How does an antibody grip a surface that mixes tyrosine rings, acidic side chains and exposed backbone? The rings offer nonpolar faces, but polar groups give up water when covered and need new partners. This is the problem posed by a site on a Halobacterial output domain-containing protein from Halococcus.

Target sequence: MSTTESLTNRERVENALAALLETDENGNSYRYFRASDLNDIDPEVSGAIAGSHLPTIEEESPLSNGLVVDRYTDTDCGPTLWTVRREQ

Starting antibody Fv: VH: QVQLVQSGAEVKKPGASVKVSCKASGYTFRYHPLNWVRQAPGQGLEWMGWISPMLGLTNYAQKVQGRVTMTADTSTSTAYMDLRSLRSDDTAVYYCAREYLRIDGDIREYIDVWGQGTTVTVSS VL: DIVMTQTPLSLSVTPGQPASISCKSSQSLLDSNGFTLLYWYLQKPGQPPQLLIYEASNRYSGVPDRFSGSGSGTDFTLKISRVEAEDVGIYYCMQNLKLPYTFGQGTKVEIK

Predicted structure:
Amino acid sequence: MSTTESLTNRERVENALAALLETDENGNSYRYFRASDLNDIDPEVSGAIAGSHLPTIEEESPLSNGLVVDRYTDTDCGPTLWTVRREQ
Amino acid sequence: QVQLVQSGAEVKKPGASVKVSCKASGYTFRYHPLNWVRQAPGQGLEWMGWISPMLGLTNYAQKVQGRVTMTADTSTSTAYMDLRSLRSDDTAVYYCAREYLRIDGDIREYIDVWGQGTTVTVSS
Amino acid sequence: DIVMTQTPLSLSVTPGQPASISCKSSQSLLDSNGFTLLYWYLQKPGQPPQLLIYEASNRYSGVPDRFSGSGSGTDFTLKISRVEAEDVGIYYCMQNLKLPYTFGQGTKVEIK
Repeated sequence: MSTTESLTNRERVENALAALLETDENGNSYRYFRASDLNDIDPEVSGAIAGSHLPTIEEESPLSNGLVVDRYTDTDCGPTLWTVRREQ
Repeated sequence: QVQLVQSGAEVKKPGASVKVSCKASGYTFRYHPLNWVRQAPGQGLEWMGWISPMLGLTNYAQKVQGRVTMTADTSTSTAYMDLRSLRSDDTAVYYCAREYLRIDGDIREYIDVWGQGTTVTVSS
Repeated sequence: DIVMTQTPLSLSVTPGQPASISCKSSQSLLDSNGFTLLYWYLQKPGQPPQLLIYEASNRYSGVPDRFSGSGSGTDFTLKISRVEAEDVGIYYCMQNLKLPYTFGQGTKVEIK
């Protein structure tokens, strides 16, 4: 039996975002991240994969599981900075 | 260059409210959280809460929960702290303080720049 | 809440002599990325606090090298190698590992 539980790239990004929130140590209920930081959580989520999905995830926030993604715009710094939190 | 300029001293009676303003300049206001910290006469520093102007999120210290509202107006780069139902033990200097978000490498945050303080005196 | 305990609460120091301030936290201040989230502030008379040391041991921009921070886990020290008149004020340690942010009680440094 070939059971391939195949997640789409979008699903992998969403799962990585939820997992990132669970590493929040200080109780702020949100995390800052760059697209490339999700690779530390899921090796199959490259910065390019994350970056291609994050704008749409932001636009669709809050997601059905309560995730909210927002973009920071800081033209004086390197890659785009994002935040993720749960609605509440 | 980074500056936080607060509103002037206030004298209030018990039961009143006070709204302290904090105008930011020299940085992108909405990207950095802003903390409020108070200091009663002759006492140490007490964190009251913070606001993320970008996210519209706030966190309040339990001691002031229910009596404080922190807001931010990104169009004027100004944060506000409204403390209600004032008591004599709310007499203090109130500071706003920027939480610098550092993103070169691992992401870190720390309070680096403080406003000049606003003295609030609550007396009958 | 993380309790921050400073000792001593008051120091009287001869100019040019060293000073040392201890801060002890009720739990480790090491975060998951290996940073120690301990900060030192100086509040000079009539002024707001100013940042001296971030992440236990790093001097903030413009802070003279006579100030040094050390320690790890729960025990931290601020040292001033040669106290000058401008160093008078109240020194606070602070943690931002967990909300609420908490400060030590303060250590008043005076010149005798």

Numbering runs sequentially along each chain, not by an antibody scheme. Every structure here is predicted, and every verdict on binding is computed from those structures rather than measured.

## Step 1: Y31R

Problem: Heavy-chain Tyr31, in CDR-H1, lies against target Tyr72, Thr73 and Asp74 and hydrogen-bonds to Thr73. Is predicted binding gained or reduced with Y31R?

Solution: Neither; it is about unchanged. Arginine loses the ring's contacts, but its backbone bonds to Tyr72, perhaps compensating. The starting design stays.

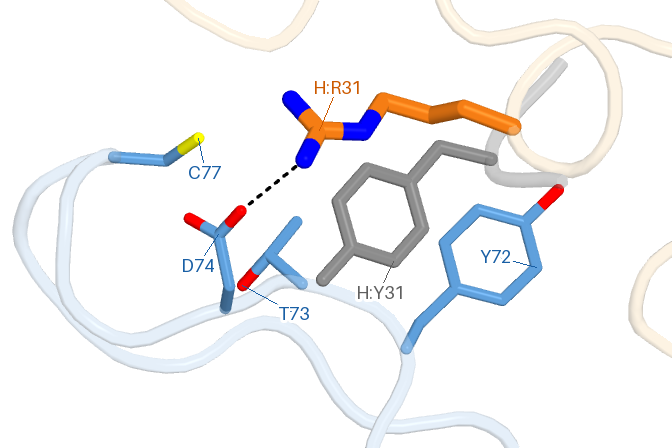
Heavy-chain Y31R near target Tyr72, Thr73 and Asp74, with the old side chain gray, the new orange and the target blue. The close-ups each come from a single predicted structure, whose polar contacts are dashed; the text follows the consensus of the predictions, so the two can differ.

## Step 2: M54W and E109W

Problem: Heavy-chain Met54 (CDR-H2) rests on target Tyr72, and heavy-chain Glu109 (CDR-H3) on Tyr32. How does the M54W, E109W variant fare against the best design so far?

Solution: It is predicted to fare far worse. No reliable pose emerges; two bulky rings may crowd the interface.

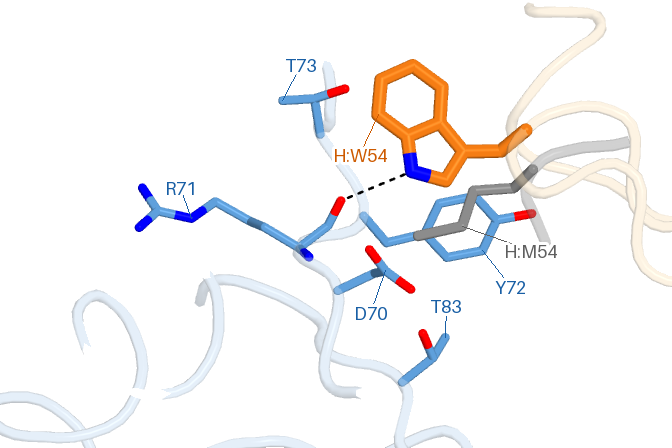
Heavy-chain M54W near target Arg71 and Tyr72.

## Step 3: L99I

Problem: Light-chain Leu99, in CDR-L3, bonds backbone to backbone with target Asn26 and touches Asn28. Does L99I hurt binding?

Solution: No, predicted binding is essentially unchanged. Isoleucine leans on Gly27 instead and keeps the backbone bond, which may matter more than branching.

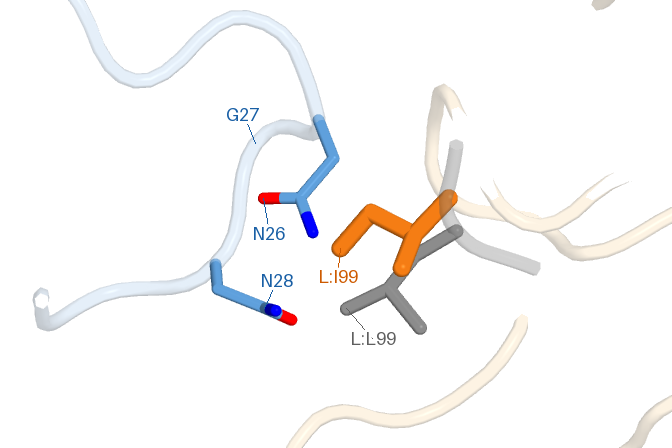
Light-chain L99I near target Asn26, Gly27 and Asn28.

## Step 4: L57M

Problem: Heavy-chain Leu57, in CDR-H2, sits against target Tyr30. Does L57M gain or lose predicted binding?

Solution: Neither, to any clear degree. Methionine preserves the nonpolar contact and also reaches Arg85, apparently to little benefit.

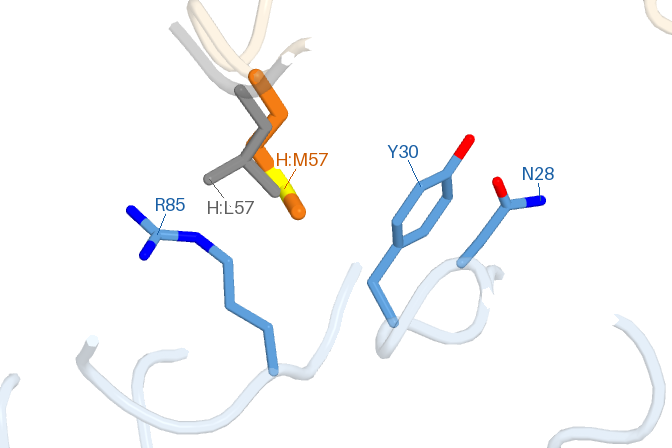
Heavy-chain L57M near target Tyr30 and Arg85.

## Step 5: L55F and L99E

Problem: Heavy-chain Leu55 nestles among target Tyr30, Asp70 and Thr83, while light-chain Leu99 meets Asn26 and Asn28. How do L55F and L99E fare together?

Solution: Far worse, by prediction. The complex cannot be modelled with confidence, and either the added bulk or the added charge could be responsible.

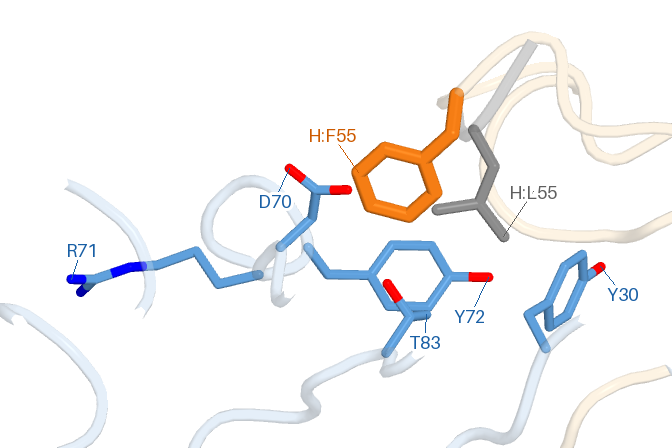
Heavy-chain L55F near target Tyr30, Asp70 and Thr83.

## Step 6: L55V

Problem: Does shortening heavy-chain Leu55, which touches target Tyr30, Asp70 and Thr83, hurt binding in L55V?

Solution: Yes, it hurts predicted binding. The pose becomes uncertain, possibly because valine cannot span those neighbours.

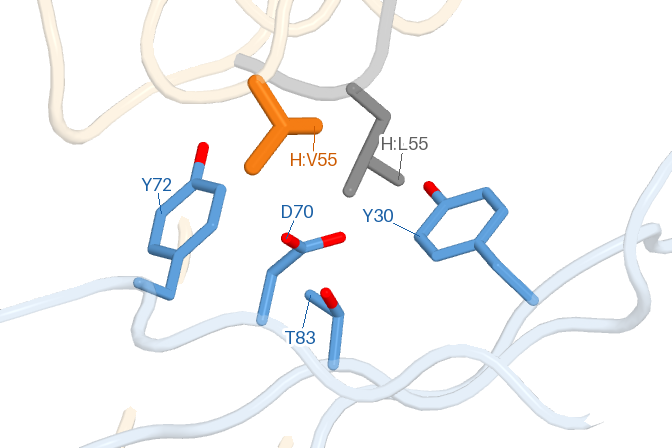
Heavy-chain L55V near target Tyr30, Asp70 and Thr83.

## Step 7: L55F

Problem: Heavy-chain L55F alone replaces the same leucine beside target Tyr30, Asp70 and Thr83. Is predicted binding gained or reduced?

Solution: Reduced, with no dependable pose. Smaller and larger replacements both lose, suggesting that shape matters beyond hydrophobicity. The drop is milder than in step 5, so light-chain L99E probably adds harm there.

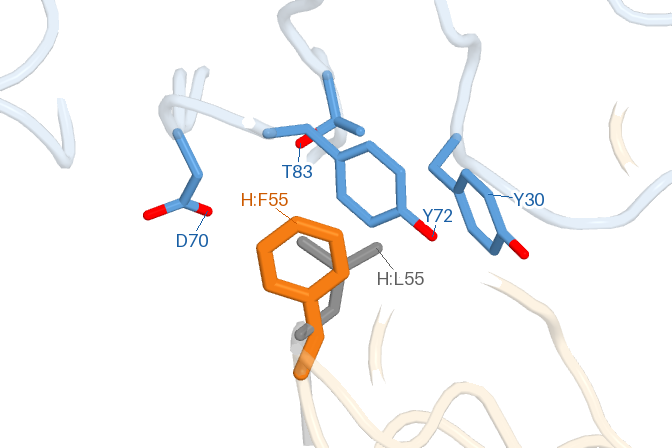
Heavy-chain L55F near target Tyr30, Asp70 and Tyr72.

## Step 8: Y31K and L99A

Problem: Heavy-chain Tyr31 covers target Tyr72 through Asp74, and light-chain Leu99 meets Asn26 and Asn28. How does the Y31K, L99A variant fare?

Solution: It is predicted to fare worse. Its placement is unresolved; shedding packing at two sites may be too costly.

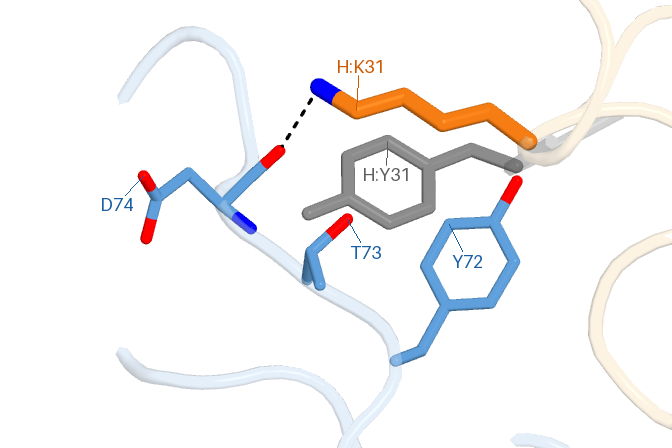
Heavy-chain Y31K near target Tyr72, Thr73 and Asp74.

## Step 9: M54W

Problem: Heavy-chain Met54 leans on target Tyr72. Does M54W alone hurt binding?

Solution: No, modelled binding is essentially unchanged. Tryptophan touches Arg71 and Tyr72 and bonds to the Arg71 backbone, while heavy-chain Trp50 loses target Asn28. Step 2's loss therefore points to E109W or the combination.

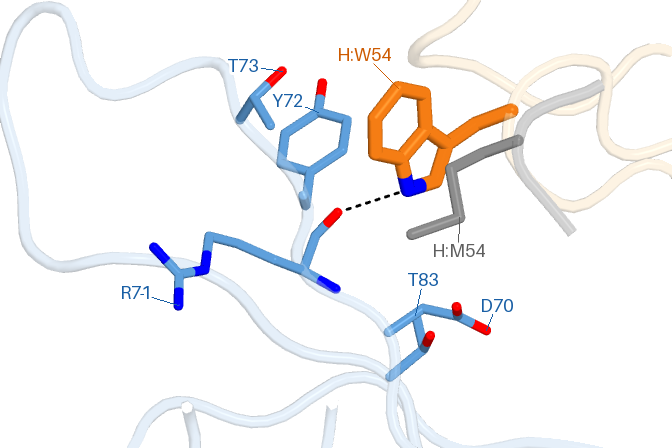
Heavy-chain M54W near target Asp70, Arg71 and Tyr72.

## Step 10: S32G

Problem: Light-chain Ser32, in CDR-L1, bonds to target Glu25 through both backbone and hydroxyl. Is predicted binding gained or reduced with S32G?

Solution: Neither. Glycine retains the backbone bond, so the hydroxyl seems dispensable.

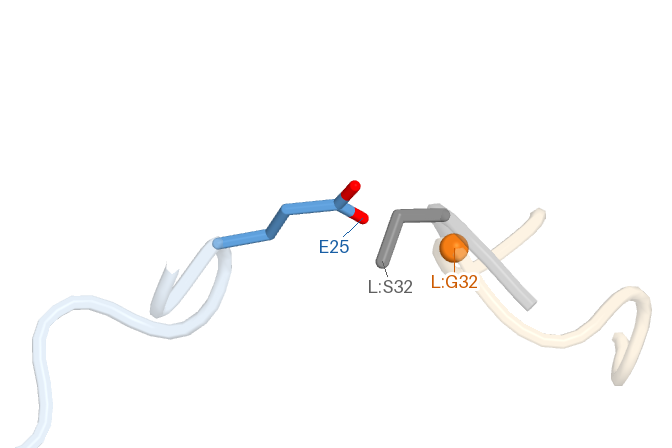
Light-chain S32G near target Glu25.

## Step 11: S52E, L55E and E109I

Problem: On the heavy chain, Ser52 grazes target Tyr72, Leu55 contacts Tyr30, Asp70 and Thr83, and Glu109 meets Tyr32. How do S52E, L55E and E109I fare together?

Solution: The prediction is far worse, with no credible pose. New carboxylates near Asp70 could be repelled, though no edit is isolated.

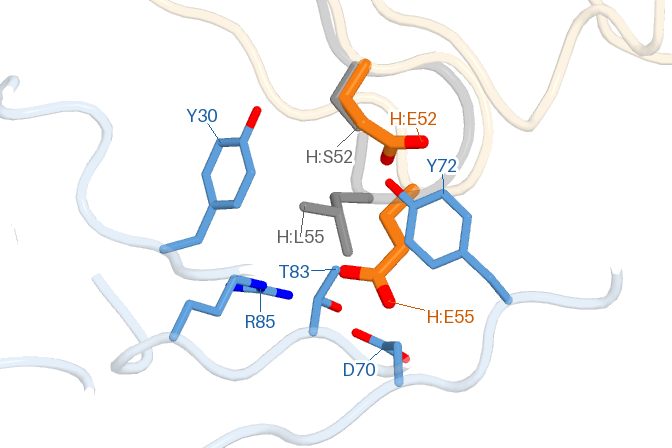
Heavy-chain L55E and S52E, laid onto the earlier design's pose, near target Tyr30, Asp70 and Tyr72.

## Step 12: M54N

Problem: The starting design remains the best design so far, with heavy-chain Met54 against target Tyr72. Does M54N hurt binding?

Solution: No, it is predicted to help, and is carried forward. Asparagine still touches Tyr72 and now bonds to its backbone, while light-chain contacts rearrange. Tryptophan's backbone bond brings no gain, so the compact amide's particular fit may be what counts.

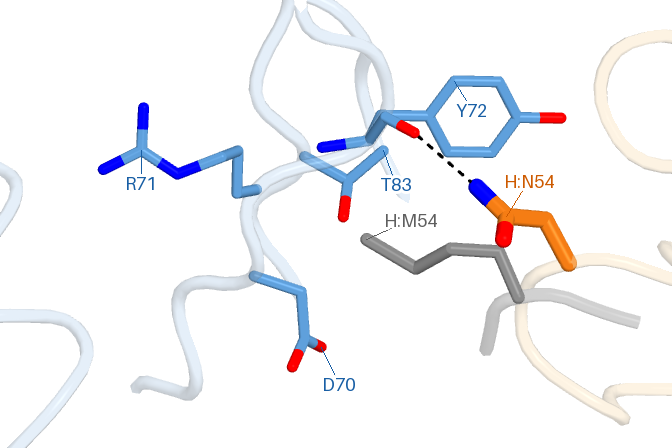
Heavy-chain M54N near target Arg71 and Tyr72.

## Step 13: P33D, R102S and G105S

Problem: On the heavy chain, Pro33 skims target Tyr30, Tyr32 and Tyr72, Arg102 has no lasting contact, and the Gly105 backbone bonds to Arg34. Is predicted binding gained or reduced with P33D, R102S and G105S?

Solution: Reduced. Asp33 bonds to Tyr30, Ser105 keeps the backbone bond and Ser102 stays unengaged. These contacts do not explain the loss, though added negative charge may suit this acidic target poorly.

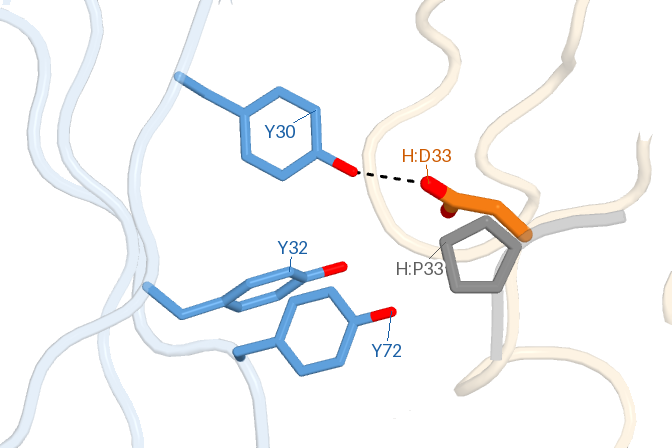
Heavy-chain P33D near target Tyr30, Tyr32 and Tyr72.

## Step 14: L97R

Problem: Light-chain Leu97, in CDR-L3, now makes backbone bonds to target Asn26 and Gly27. How does L97R fare against the best design so far?

Solution: It fares better in prediction and is kept. Arginine only brushes Asp24, Glu25 and Asn26, while light-chain Leu99 regains its backbone bond to Asn26. Attraction to the acidic loop is a plausible reason.

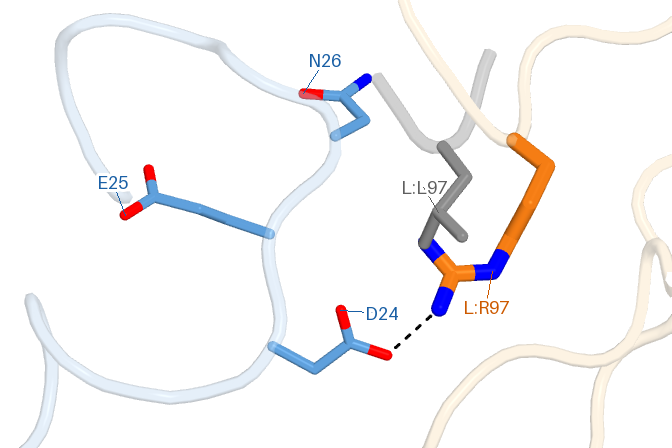
Light-chain L97R near target Asp24, Glu25 and Asn26.

## Step 15: S52I and L57V

Problem: Heavy-chain Ser52 lightly touches target Tyr30 and Tyr72, and heavy-chain Leu57 rests on Tyr30. Do S52I and L57V hurt binding?

Solution: Yes, they hurt predicted binding. Ile52 presses against both tyrosines, but Val57 trades Tyr30 for Arg85, and heavy-chain Leu55 loses Tyr30 too. Uncovering that ring may outweigh the new packing.

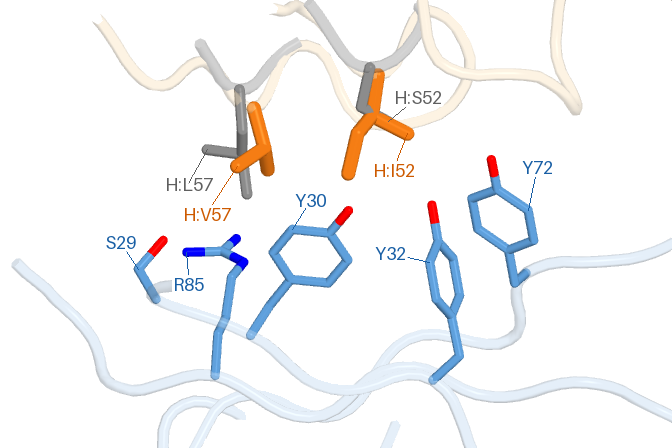
Heavy-chain S52I and L57V near target Tyr30, Tyr72 and Arg85.

## Step 16: L34M and S52N

Problem: Heavy-chain Leu34 makes no persistent target contact, and heavy-chain Ser52 just reaches target Tyr30 and Tyr72. Is predicted binding gained or reduced with L34M and S52N?

Solution: Gained, and both edits are kept. Asn52 hydrogen-bonds to Tyr30, Tyr32 and Tyr72, while Met34 stays off the target. An amide can both donate and accept, which suits tyrosine hydroxyls, but neither edit is tested alone.

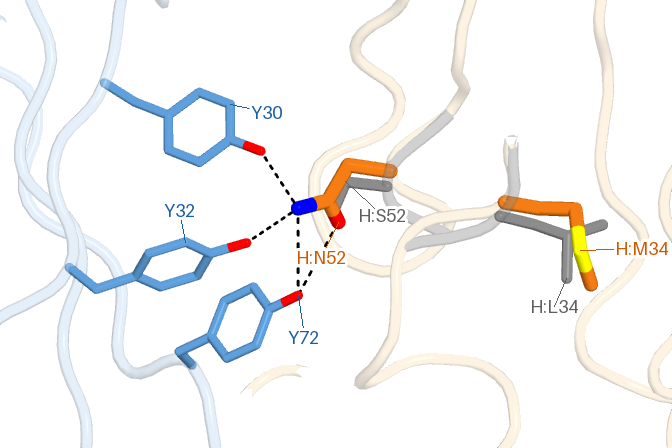
Heavy-chain S52N and L34M with target Tyr30, Tyr32 and Tyr72.

## Step 17: L101N and E109K

Problem: Heavy-chain Leu101 lies against target Tyr32 and Tyr72, and heavy-chain Glu109 touches and now hydrogen-bonds to Tyr32. How does the L101N, E109K variant fare?

Solution: It is predicted to fare far worse and has no trustworthy pose. Lost nonpolar cover, the reversed charge or both may be responsible.

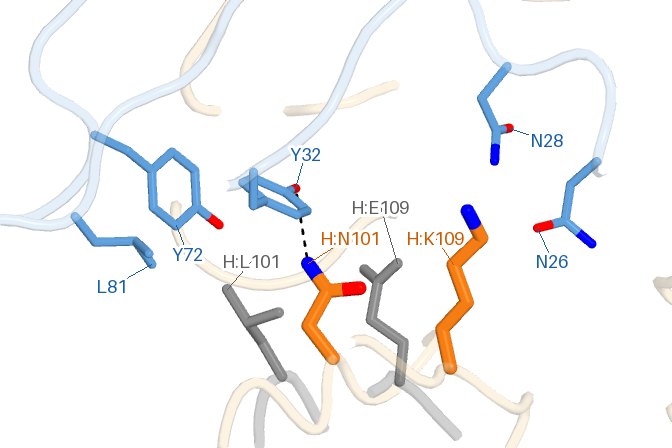
Heavy-chain L101N and E109K near target Tyr32 and Tyr72.

## Step 18: P33N, D106E and E109T

Problem: On the heavy chain, Pro33 skims the three target tyrosines, Asp106 grazes Arg34, and Glu109 bonds to Tyr32. Do P33N, D106E and E109T hurt binding?

Solution: No, they help predicted binding, and all are kept. Asn33 bonds to Tyr30, while Glu106 and Thr109 only brush Arg34 and Tyr32, respectively. Asparagine supplies the bond seen in step 13 without aspartate's charge, which may help, though the three edits cannot be separated.

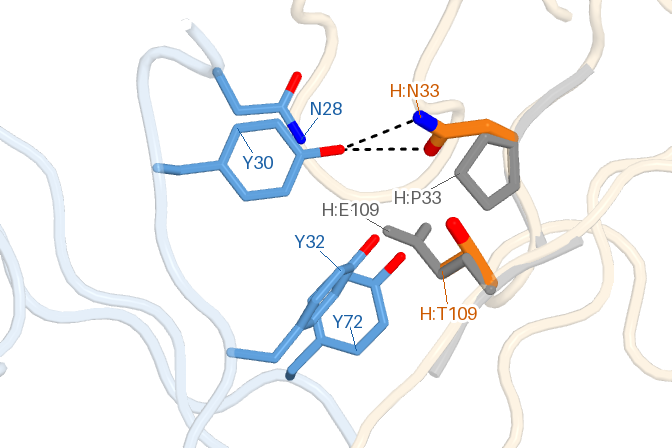
Heavy-chain P33N and E109T near target Tyr30 and Tyr32.

## What the target wants

The best design overall carries heavy-chain P33N, L34M, S52N, M54N, D106E and E109T with light-chain L97R. It has a confidently modelled interface and is predicted to bind far better than the start.

Final design: VH: QVQLVQSGAEVKKPGASVKVSCKASGYTFRYHNMNWVRQAPGQGLEWMGWINPNLGLTNYAQKVQGRVTMTADTSTSTAYMDLRSLRSDDTAVYYCAREYLRIDGEIRTYIDVWGQGTTVTVSS VL: DIVMTQTPLSLSVTPGQPASISCKSSQSLLDSNGFTLLYWYLQKPGQPPQLLIYEASNRYSGVPDRFSGSGSGTDFTLKISRVEAEDVGIYYCMQNRKLPYTFGQGTKVEIK

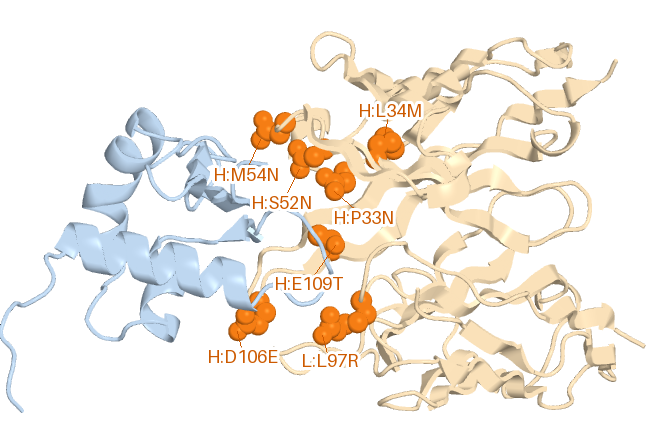
The final complex, target pale blue and binder pale orange, with side chains that differ from the start as orange spheres.

The predictions favor a mixed grip on target Tyr30, Tyr32 and Tyr72. Compact amides at heavy-chain positions 33, 52 and 54 supply hydrogen bonds, while heavy-chain Trp50, Leu55, Leu57, Leu101 and Ile107 supply nonpolar cover. Backbone bonds from heavy-chain Ile103 and Gly105 hold target Arg34.

Toward the acidic loops, the models favor positive charge at light-chain position 97, where arginine ends up in a salt bridge with target Glu25. Heavy-chain Arg30 likewise pairs with target Asp74, and light-chain positions 32 and 99 contribute backbone bonds.

The clearest thing to avoid is resizing heavy-chain Leu55. More tentatively, because the evidence comes from combined edits, the predictions disfavor new carboxylates near the target's acids, stripping cover from its tyrosines, and tryptophan, isoleucine or lysine at heavy-chain position 109.